# Design review: an antibody Fv against a PPOX class F420-dependent enzyme

The target is a PPOX class F420-dependent enzyme from Actinomycetes, or possibly one domain of it.

Target sequence: MSEKLKDLLDSPVFGTVATLQPDGSPHQSVVWVGRDADDLFFVTGVDKRKIRNLRPDPRLSVSVNPPDEPYGYAVISGTARFESAGSRRRMDELAVKYTGLTYAEHNPEVYRSLPELVTVHLTPEKIAARFL

The site is mostly helix and loop. One part runs from R89 to H106, where charged helical residues surround V96 and a short loop presents G100, L101 and T102. The other is an acidic patch near the N-terminus, formed by E3, D7 and D10, with R35 on a nearby strand.

Starting Fv: VH: EVQLVESGGGLVQPGGSLRLSCAASGFTISQYNMHWVRQAPGKGLEWVAATNIQFGKSTYADSVKGRFTISADTSKNTAYLQMNSLRAEDTAVYYCARNKKGVVNVFAYWGQGTLVTVSS VL: DIQMTQSPSSLSASVGDRVTITCRASQSIYRYLAWYQQKPGKAPKLLIYSADRLQSGVPSRFSGSRSGTDFTLTISSLQPEDFATYYCQQVYSRLTFGQGTKVEIK

Backbone model:
């Protein structure tokens, strides 16, 4: 993973996640993305469509775009790995990146009512990037 | 060119109130987090308050919570710090600061400060 | 609040010396740490963000590192303009500063 891509992923850029539905059709959704060394992660509810899609078929891609370069993009593809433990802490880590506050500080009422969370990790198997 | 200019400092008695202003130019404050940081004479830096204008959320240091209110007027591109129930230990130079683009909470831009003296 | 223990509080050094300043966080703050330089009568200047990233326009003799909750600022060869006070700041939650390190000429 290049240094420019690491910088982009460390910024509050939104990621678009593509997953495959049981009938083979695509599903997309927007997430906050985080980086652990050369891996990506995002955090979401255990019952979200993207999670239901990834359990039987863990193939995914994540697309990100630099805000100041309209033709810039990176698409990172690989397979999902799940981590249940510590997903609220991971959500707090992401909230600071995107909002400047932990999730508990940002929206304490919603934080207390959050569903069970899961962390999806992605080790890049392919990277397509332009104009970063 | 990004500029931050603080104003509103002065001498005030304990228990008094004062409103500081931070006039911003070269950027639109609604797109950033705005902060206040203070430094007592001969002492270190102390973060005081932050506002994320886009999300309408504010946070405060424990030392000022309940007494200080950070706010913004986007039509004037200006952030404010309302200081009530002032104490001698609030005597400091007050800086406003803006985050580094793309990196929240990290202060890449600072004003020159305004002195608040709380004395009987 | 997250407490930042910065050390030393002051040091004396000569031009050309390697200077090391440390901060320890009272809990995990991940990489959410910044370093600032402040000269008398002036606002602080950002040196390092995200624990080890050099701010644009800052000389490469400045570097940052992290080991768990321990953070280090290093000046590899001290220059005359580097005599100043240095602060770490955790930028994770309620943004507390260390107490500062004054670097003085020996």
């Amino acid at each position: 993973m290049s240094e420019k891509l690491k910088d982009l992923l460390d910024s509050p850029v939104f990621g678009t996640v593509a997953t495959l539905q049981p009938d083979g059709s695509p599903h997309q959704s927007v997430v906050w993305v985080g980086r652990d060394a050369d891996d990506l992660f995002f955090v979401t509810g255990v019952d979200k469509r993207k999670i239901r899609n990834l359990r039987p078929d863990p193939r995914l891609s994540v697309s990100v775009n630099p805000p100041d370069e309209p033709y810039g993009y990176a698409v990172i593809s690989g397979t999902a790995r799940f981590e249940s433990a510590g997903s609220r802490r991971r959500m707090d880590e992401l909230a600071v990146k995107y909002t400047g506050l932990t999730y508990a500080e940002h929206n304490p009422e919603v934080y207390r009512s959050l569903p069970e969370l899961v962390t999806v990790h992605l080790t890049p198997e392919k990277i397509a990037a332009r104009f970063l | 060119e990004v500029q931050l200019v603080e104003s509103g400092g002065g001498l005030v008695q304990p228990g008094g109130s004062l409103r500081l202003s931070c006039a911003a130019s070269g950027f639109t404050i609604s797109q950033y987090n705005m902060h206040w940081v203070r430094q007592a004479p001969g002492k270190g830096l102390e973060w005081v308050a932050a506002t994320n204008i886009q999300f309408g959320k504010s946070t405060y240091a424990d030392s000022v919570k309940g007494r200080f209110t950070i706010s913004a007027d986007t039509s004037k591109n200006t952030a404010y710090l309302q200081m009530n129930s002032l104490r001698a230990e609030d005597t400091a130079v007050y800086y406003c600061a803006r985050n580094k683009k793309g990196v929240v909470n990290v202060f890449a831009y600072w004003g020159q400060g305004t002195l608040v003296t709380v004395s009987s | 609040d997250i407490q930042m223990t910065q050390s030393p509080s002051s040091l004396s050094a000569s031009v050309g010396d390697r200077v090391t300043i440390t901060c320890r966080a009272s809990q995990s703050i991940y990489r959410y740490l910044a370093w600032y330089q402040q000269k008398p009568g002036k606002a602080p200047k950002l040196l390092i963000y995200s624990a080890d990233r050099l701010q644009s326009g800052v000389p490469s003799r400045f570097s940052g590192s992290r080991s768990g909750t321990d953070f280090t600022l290093t000046i590899s060869s001290l220059q005359p303009e580097d005599f100043a006070t240095y602060y770490c700041q955790q930028v994770y939650s309620r943004l507390t500063f260390g107490q500062g390190t004054k670097v003085e000429i020996k």

Binder residues carry the prefix H: for the heavy chain or L: for the light chain, and target residues have no prefix. Numbering runs sequentially along each chain and follows no antibody scheme. All structures and effects on binding described here are computed predictions, and none is measured. Each trial mutates the parent sequence, meaning the best design up to that point, and is compared with it.

## 1. L:Y92F

L:Y92F, in CDR-L3, ranks better than the starting design and is carried forward. The tyrosine lies against V96 and T102. Phenylalanine keeps both contacts and also reaches D92, while elsewhere L:R53 loses its salt bridge to E3. Since the mutation removes only a hydroxyl, this spot probably suits a fully nonpolar ring, which can settle against the helix without stripping water from a polar group of its own.

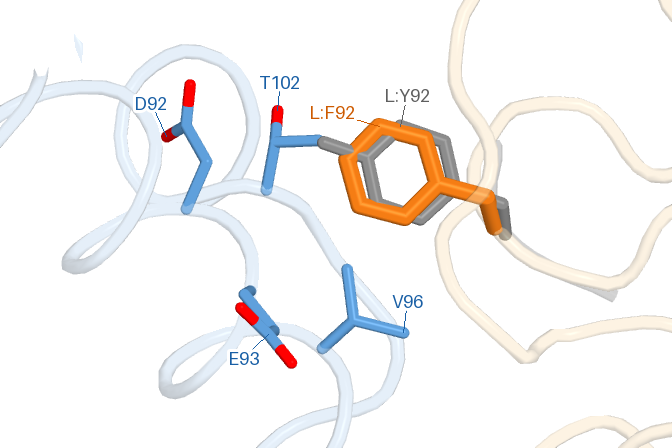
L:Y92F with the old side chain in gray, the new one in orange, and target residues D92, E93, V96 and T102 in blue. These views use one predicted model apiece and draw its polar contacts as dashes; the text goes by what most predictions agree on, which may be fewer bonds.

## 2. H:N52Y

H:N52Y, in CDR-H2, is predicted to improve binding greatly and joins the parent sequence. Asparagine hydrogen-bonds to the backbone of T99. Tyrosine bonds to the backbone of G100 instead and rests against G100 and L101. In the light chain, L:Y32 gains packing with K97, and the bridge from L:R53 to E3 returns. Glycine leaves the loop backbone exposed, so the likely advantage is a flat ring that covers this surface while still offering a hydrogen bond.

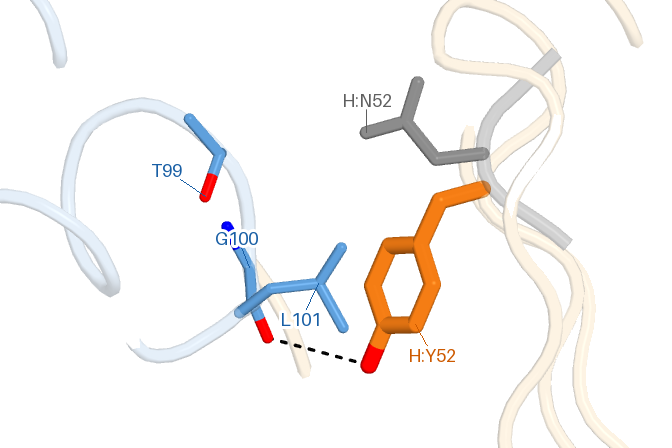
H:N52Y beside target residues T99, G100 and L101.

## 3. L:F92V

L:F92V scores below the parent sequence and is not kept. Where phenylalanine presses against D92, V96 and T102, valine only grazes V96, G100 and T102. The contact of H:V104 with V96 also goes, along with the L:R31 salt bridge to D10 and the L:Y32 hydrogen bond to the K97 backbone. Hydrophobicity alone seems insufficient here, as the short, branched side chain cannot span the surface that the ring covers.

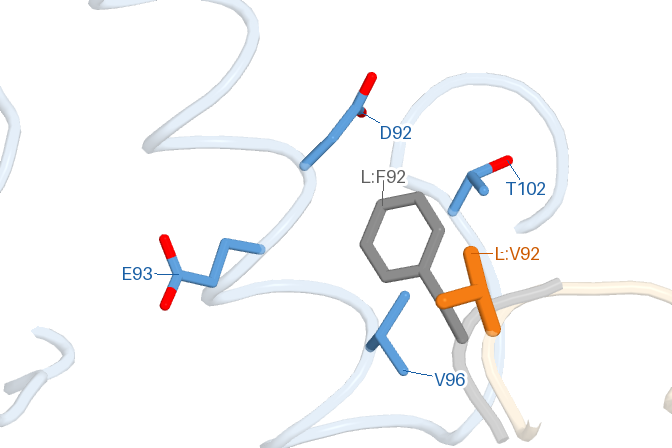
L:F92V with target residues D92, E93, V96 and T102.

## 4. L:S93G

With L:S93G, in CDR-L3, the design ranks far lower, so serine stays. Serine hydrogen-bonds to E105, whereas glycine makes only faint contact with T102. The neighboring contacts rearrange too. L:F92 trades T102 for R89, and L:Q27 and the L:S28 backbone gain hydrogen bonds to R89, while L:Y30 and L:Y32 lose theirs to the backbones of R89 and K97, respectively. The missing bond to E105 is a plausible cause of the drop, although glycine may also loosen the loop that positions L:F92.

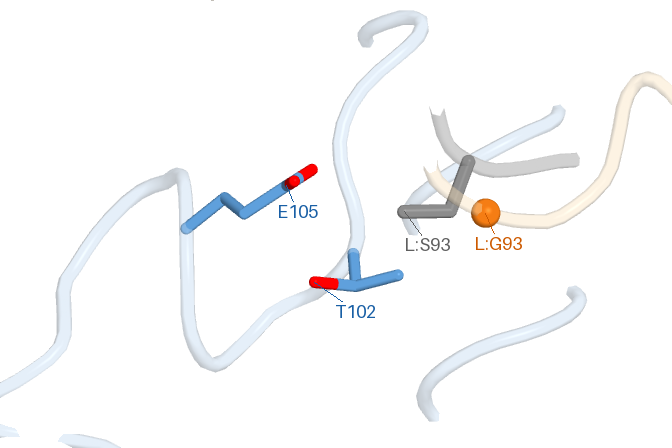
L:S93G near target residues T102 and E105.

## 5. H:N105Q

H:N105Q, in CDR-H3, is expected to reduce affinity, and the parent sequence keeps asparagine. Both amides sit against G100 and hydrogen-bond to its backbone, so their own contacts do not explain the difference. The adjacent H:V104 does lose its contact with V96. Fitting the extra methylene into the same bond may nudge the loop away from the helix.

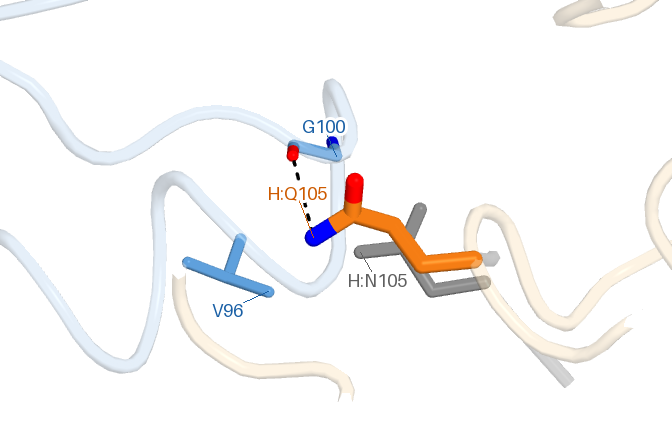
H:N105Q with target residues V96 and G100.

## 6. L:R53Q

L:R53Q, in CDR-L2, ranks about level with the parent sequence and is not adopted. Arginine forms salt bridges with E3 and D7 and a hydrogen bond to the E3 backbone, but it also lies near the positive charge of R35. Glutamine gives all of this up and merely brushes D7. Relief from repulsion may offset the lost attraction, or these ion pairs may be worth little in competition with water.

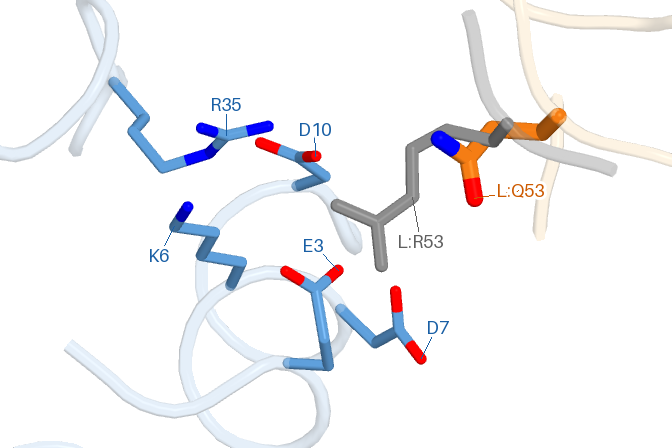
L:R53Q among target residues E3, K6, D7, D10 and R35.

## 7. L:F92G

L:F92G is predicted to impair binding severely and is discarded. The ring's packing against D92, V96 and T102 gives way to marginal contact with V96 and G100. L:Y30 moves its hydrogen bond from the backbone of R89 to that of R35, and L:Y32 loses its bond to the K97 backbone. The penalty is larger than with valine, consistent with a need for nonpolar bulk, though added loop flexibility could contribute.

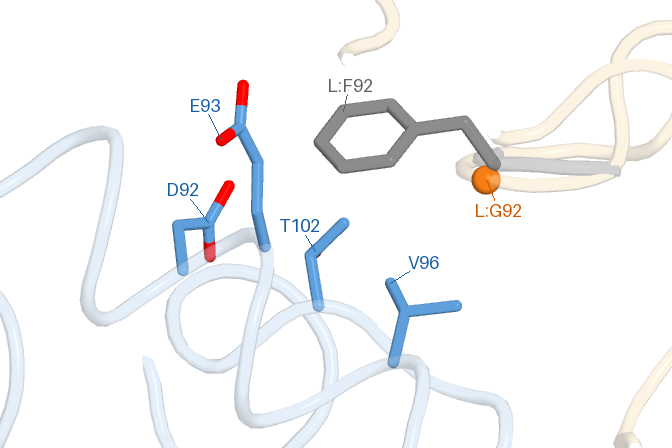
L:F92G beside target residues D92, E93, V96 and T102.

## 8. H:Y52S

The design with H:Y52S scores far below the parent sequence, which retains tyrosine. Serine makes no lasting contact with the target, so the hydrogen bond to G100 and the packing against G100 and L101 disappear. H:V104 also loses its packing with V96, as does L:Y32 with K97. A new bond from H:K57 to the H106 backbone does not make up the difference. Taken with the asparagine of trial 2, this suggests that a small polar group cannot replace the reach and surface of tyrosine.

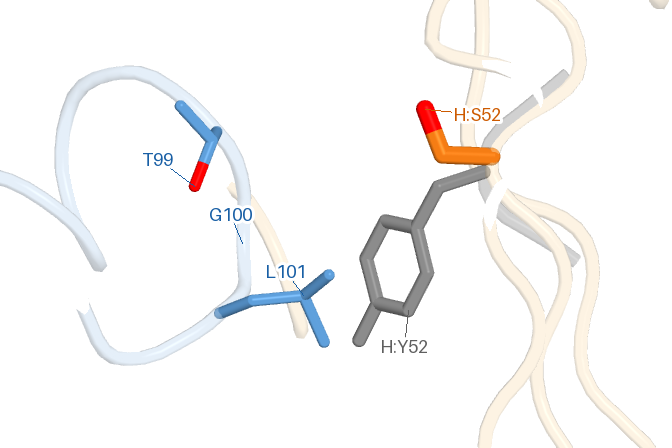
H:Y52S with target residues T99, G100 and L101.

## 9. L:Y49D

The framework mutation L:Y49D leaves predicted binding essentially unchanged and is not carried forward. Tyrosine only skims D7, and aspartate has no persistent target contact. The salt bridges from L:R31 to D10 and from L:R53 to E3 are lost, and L:R53 no longer sits close to R35. An added negative charge beside an acidic patch could well be costly, so its tolerance suggests that this edge of the interface contributes little overall.

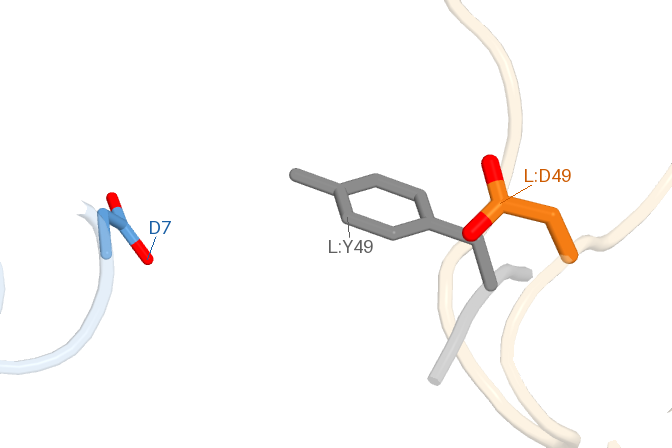
L:Y49D and target residue D7.

## 10. H:F55R

H:F55R, in CDR-H2, scores about the same as the parent sequence, and phenylalanine remains. Both side chains lie against T99 and H106, and arginine adds a hydrogen bond to the backbone of Y98. Its long chain and flat guanidinium apparently stand in for the ring. The new bond may do no more than repay the cost of ordering and partly desolvating a flexible, charged residue.

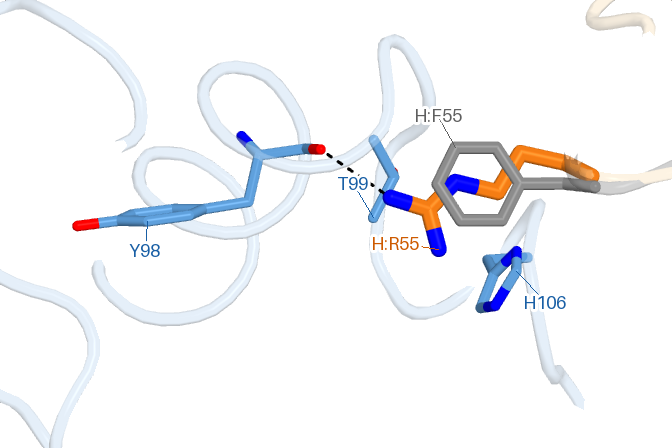
H:F55R near target residues Y98, T99 and H106.

## 11. L:Y32L

L:Y32L, in CDR-L1, is expected to enhance affinity and becomes part of the parent sequence. Tyrosine contacts E93, V96 and K97 and hydrogen-bonds to the backbones of E93 and K97. Leucine keeps only the packing against E93 and V96. Around it, L:Q27 and the L:S28 backbone gain hydrogen bonds to R89, L:Y30 shifts its bond from the backbone of R89 to that of R90, and L:F92 loses contact with V96.

The smaller nonpolar side chain may let CDR-L1 seat more comfortably along the helix. The new bonds to R89 are no guarantee of a gain, since they also appear with L:S93G. This result also casts doubt on the lost K97 hydrogen bond as the reason for the declines in trials 3, 4 and 7.

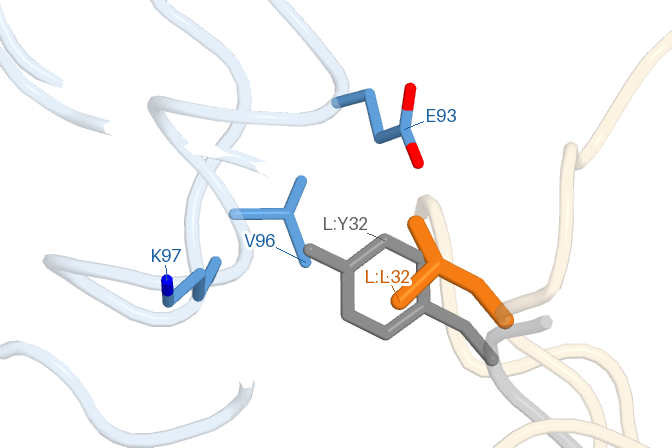
L:Y32L with target residues E93, V96 and K97.

## 12. L:R31K

L:R31K, in CDR-L1, ranks neither clearly higher nor lower, so arginine is retained. Lysine reproduces the salt bridge to D10, the hydrogen bond to the R35 backbone and the proximity to R35's like charge. Nothing here appears to require a guanidinium group. Because both residues are positive, the trial does not show whether the charge itself matters.

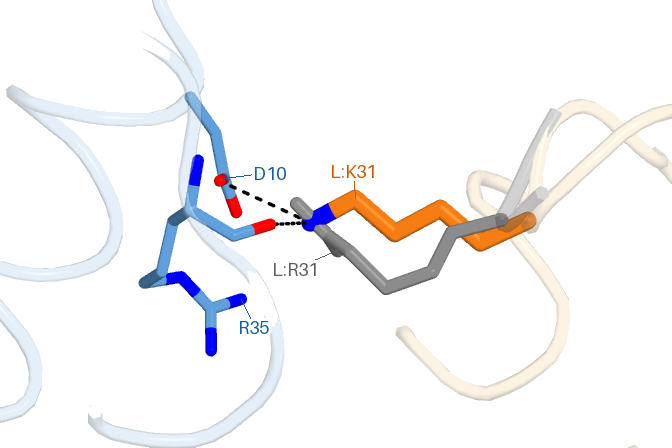
L:R31K beside target residues D10 and R35.

## 13. H:F55Y

Predicted affinity holds steady with H:F55Y, and the parent sequence stays as it is. Tyrosine leans on T99 and H106 just as phenylalanine does, and its hydroxyl gains no bond to the target. Together with trial 10, this suggests that the position accepts various large side chains able to cover those residues.

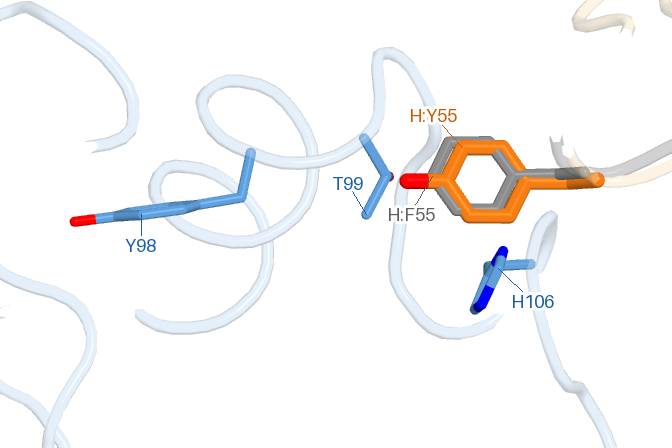
H:F55Y with target residues Y98, T99 and H106.

## 14. L:F92E

L:F92E ranks far worse than the parent sequence and is dropped. Phenylalanine now lies against R89, D92 and T102, and glutamate replaces that packing with a salt bridge to R89. L:Q27 loses its hydrogen bond to R89, and L:Y30 loses both its packing with R90 and its bond to that backbone. The ion pair seems a poor substitute for the ring's broad contact, and the nearby acids D92 and E93 may repel the new carboxylate.

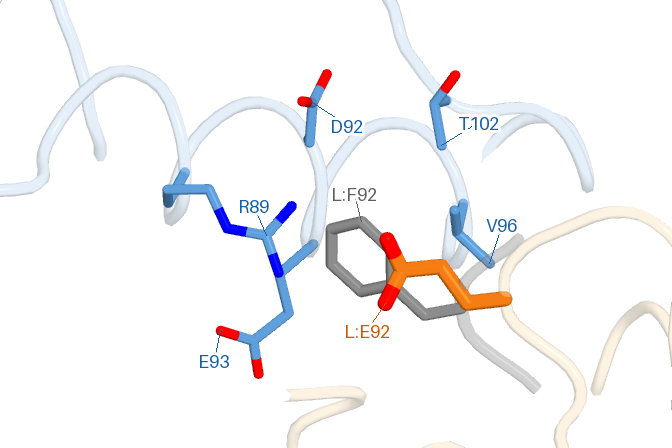
L:F92E among target residues R89, D92, E93, V96 and T102.

## 15. L:Y49R

L:Y49R scores on a par with the parent sequence and is not kept. Arginine turns the tyrosine's glancing contact with D7 into a salt bridge, and L:R53 gains a hydrogen bond to the E3 backbone. Neither a negative nor a positive residue at this position moves the ranking appreciably, perhaps because water screens charges at the rim of the interface.

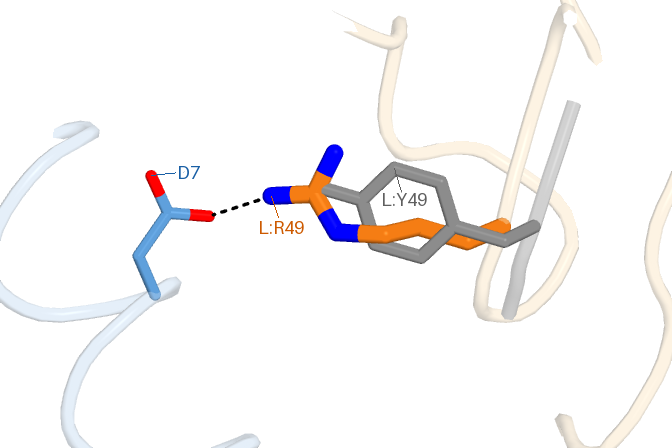
L:Y49R and target residue D7.

## The resulting design

The best design is H:N52Y + L:Y32L + L:Y92F. It ranks far higher than the starting Fv, and its interface is predicted with confidence.

Final Fv: VH: EVQLVESGGGLVQPGGSLRLSCAASGFTISQYNMHWVRQAPGKGLEWVAATYIQFGKSTYADSVKGRFTISADTSKNTAYLQMNSLRAEDTAVYYCARNKKGVVNVFAYWGQGTLVTVSS VL: DIQMTQSPSSLSASVGDRVTITCRASQSIYRLLAWYQQKPGKAPKLLIYSADRLQSGVPSRFSGSRSGTDFTLTISSLQPEDFATYYCQQVFSRLTFGQGTKVEIK

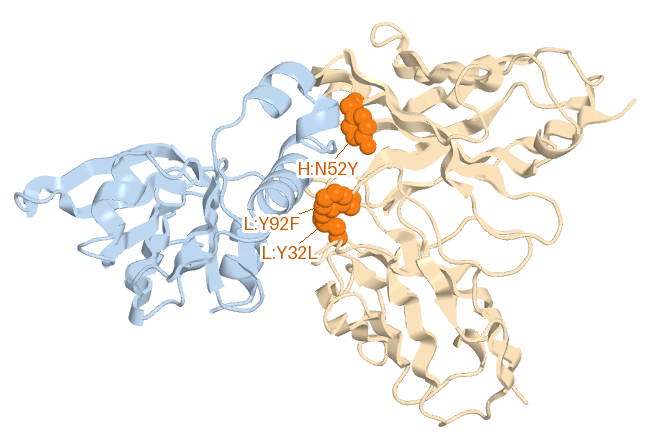
The whole final complex, with the target in pale blue, the binder in pale orange, and the side chains of H:N52Y + L:Y32L + L:Y92F as orange spheres.

## What this target wants from a binder

The predictions favor a close fit to the stretch from R89 to H106. On the heavy chain, they favor H:Y52, whose ring covers G100 and L101 while it bonds to the loop backbone. H:N105 engages the same glycine and is preferred to the longer glutamine. H:V104 rests against V96, K97 and G100, though no trial mutates it.

On the light chain, the predictions favor the large nonpolar ring of L:F92, the hydroxyl of L:S93 facing E105, and the aliphatic L:L32 against E93 and V96. Both L:F92 and L:L32 outrank tyrosine, so fit appears to count for more than hydrogen-bonding capacity at these positions.

There is more freedom elsewhere. H:F55 can be tyrosine or arginine, and the single mutations tried at L:R31, L:Y49 and L:R53 have little predicted effect, even when they add or remove salt bridges to the acidic patch. The changes that the predictions argue against are shrinking L:F92 or making it acidic, replacing H:Y52 with a small polar residue, removing the side chain of L:S93, and lengthening H:N105.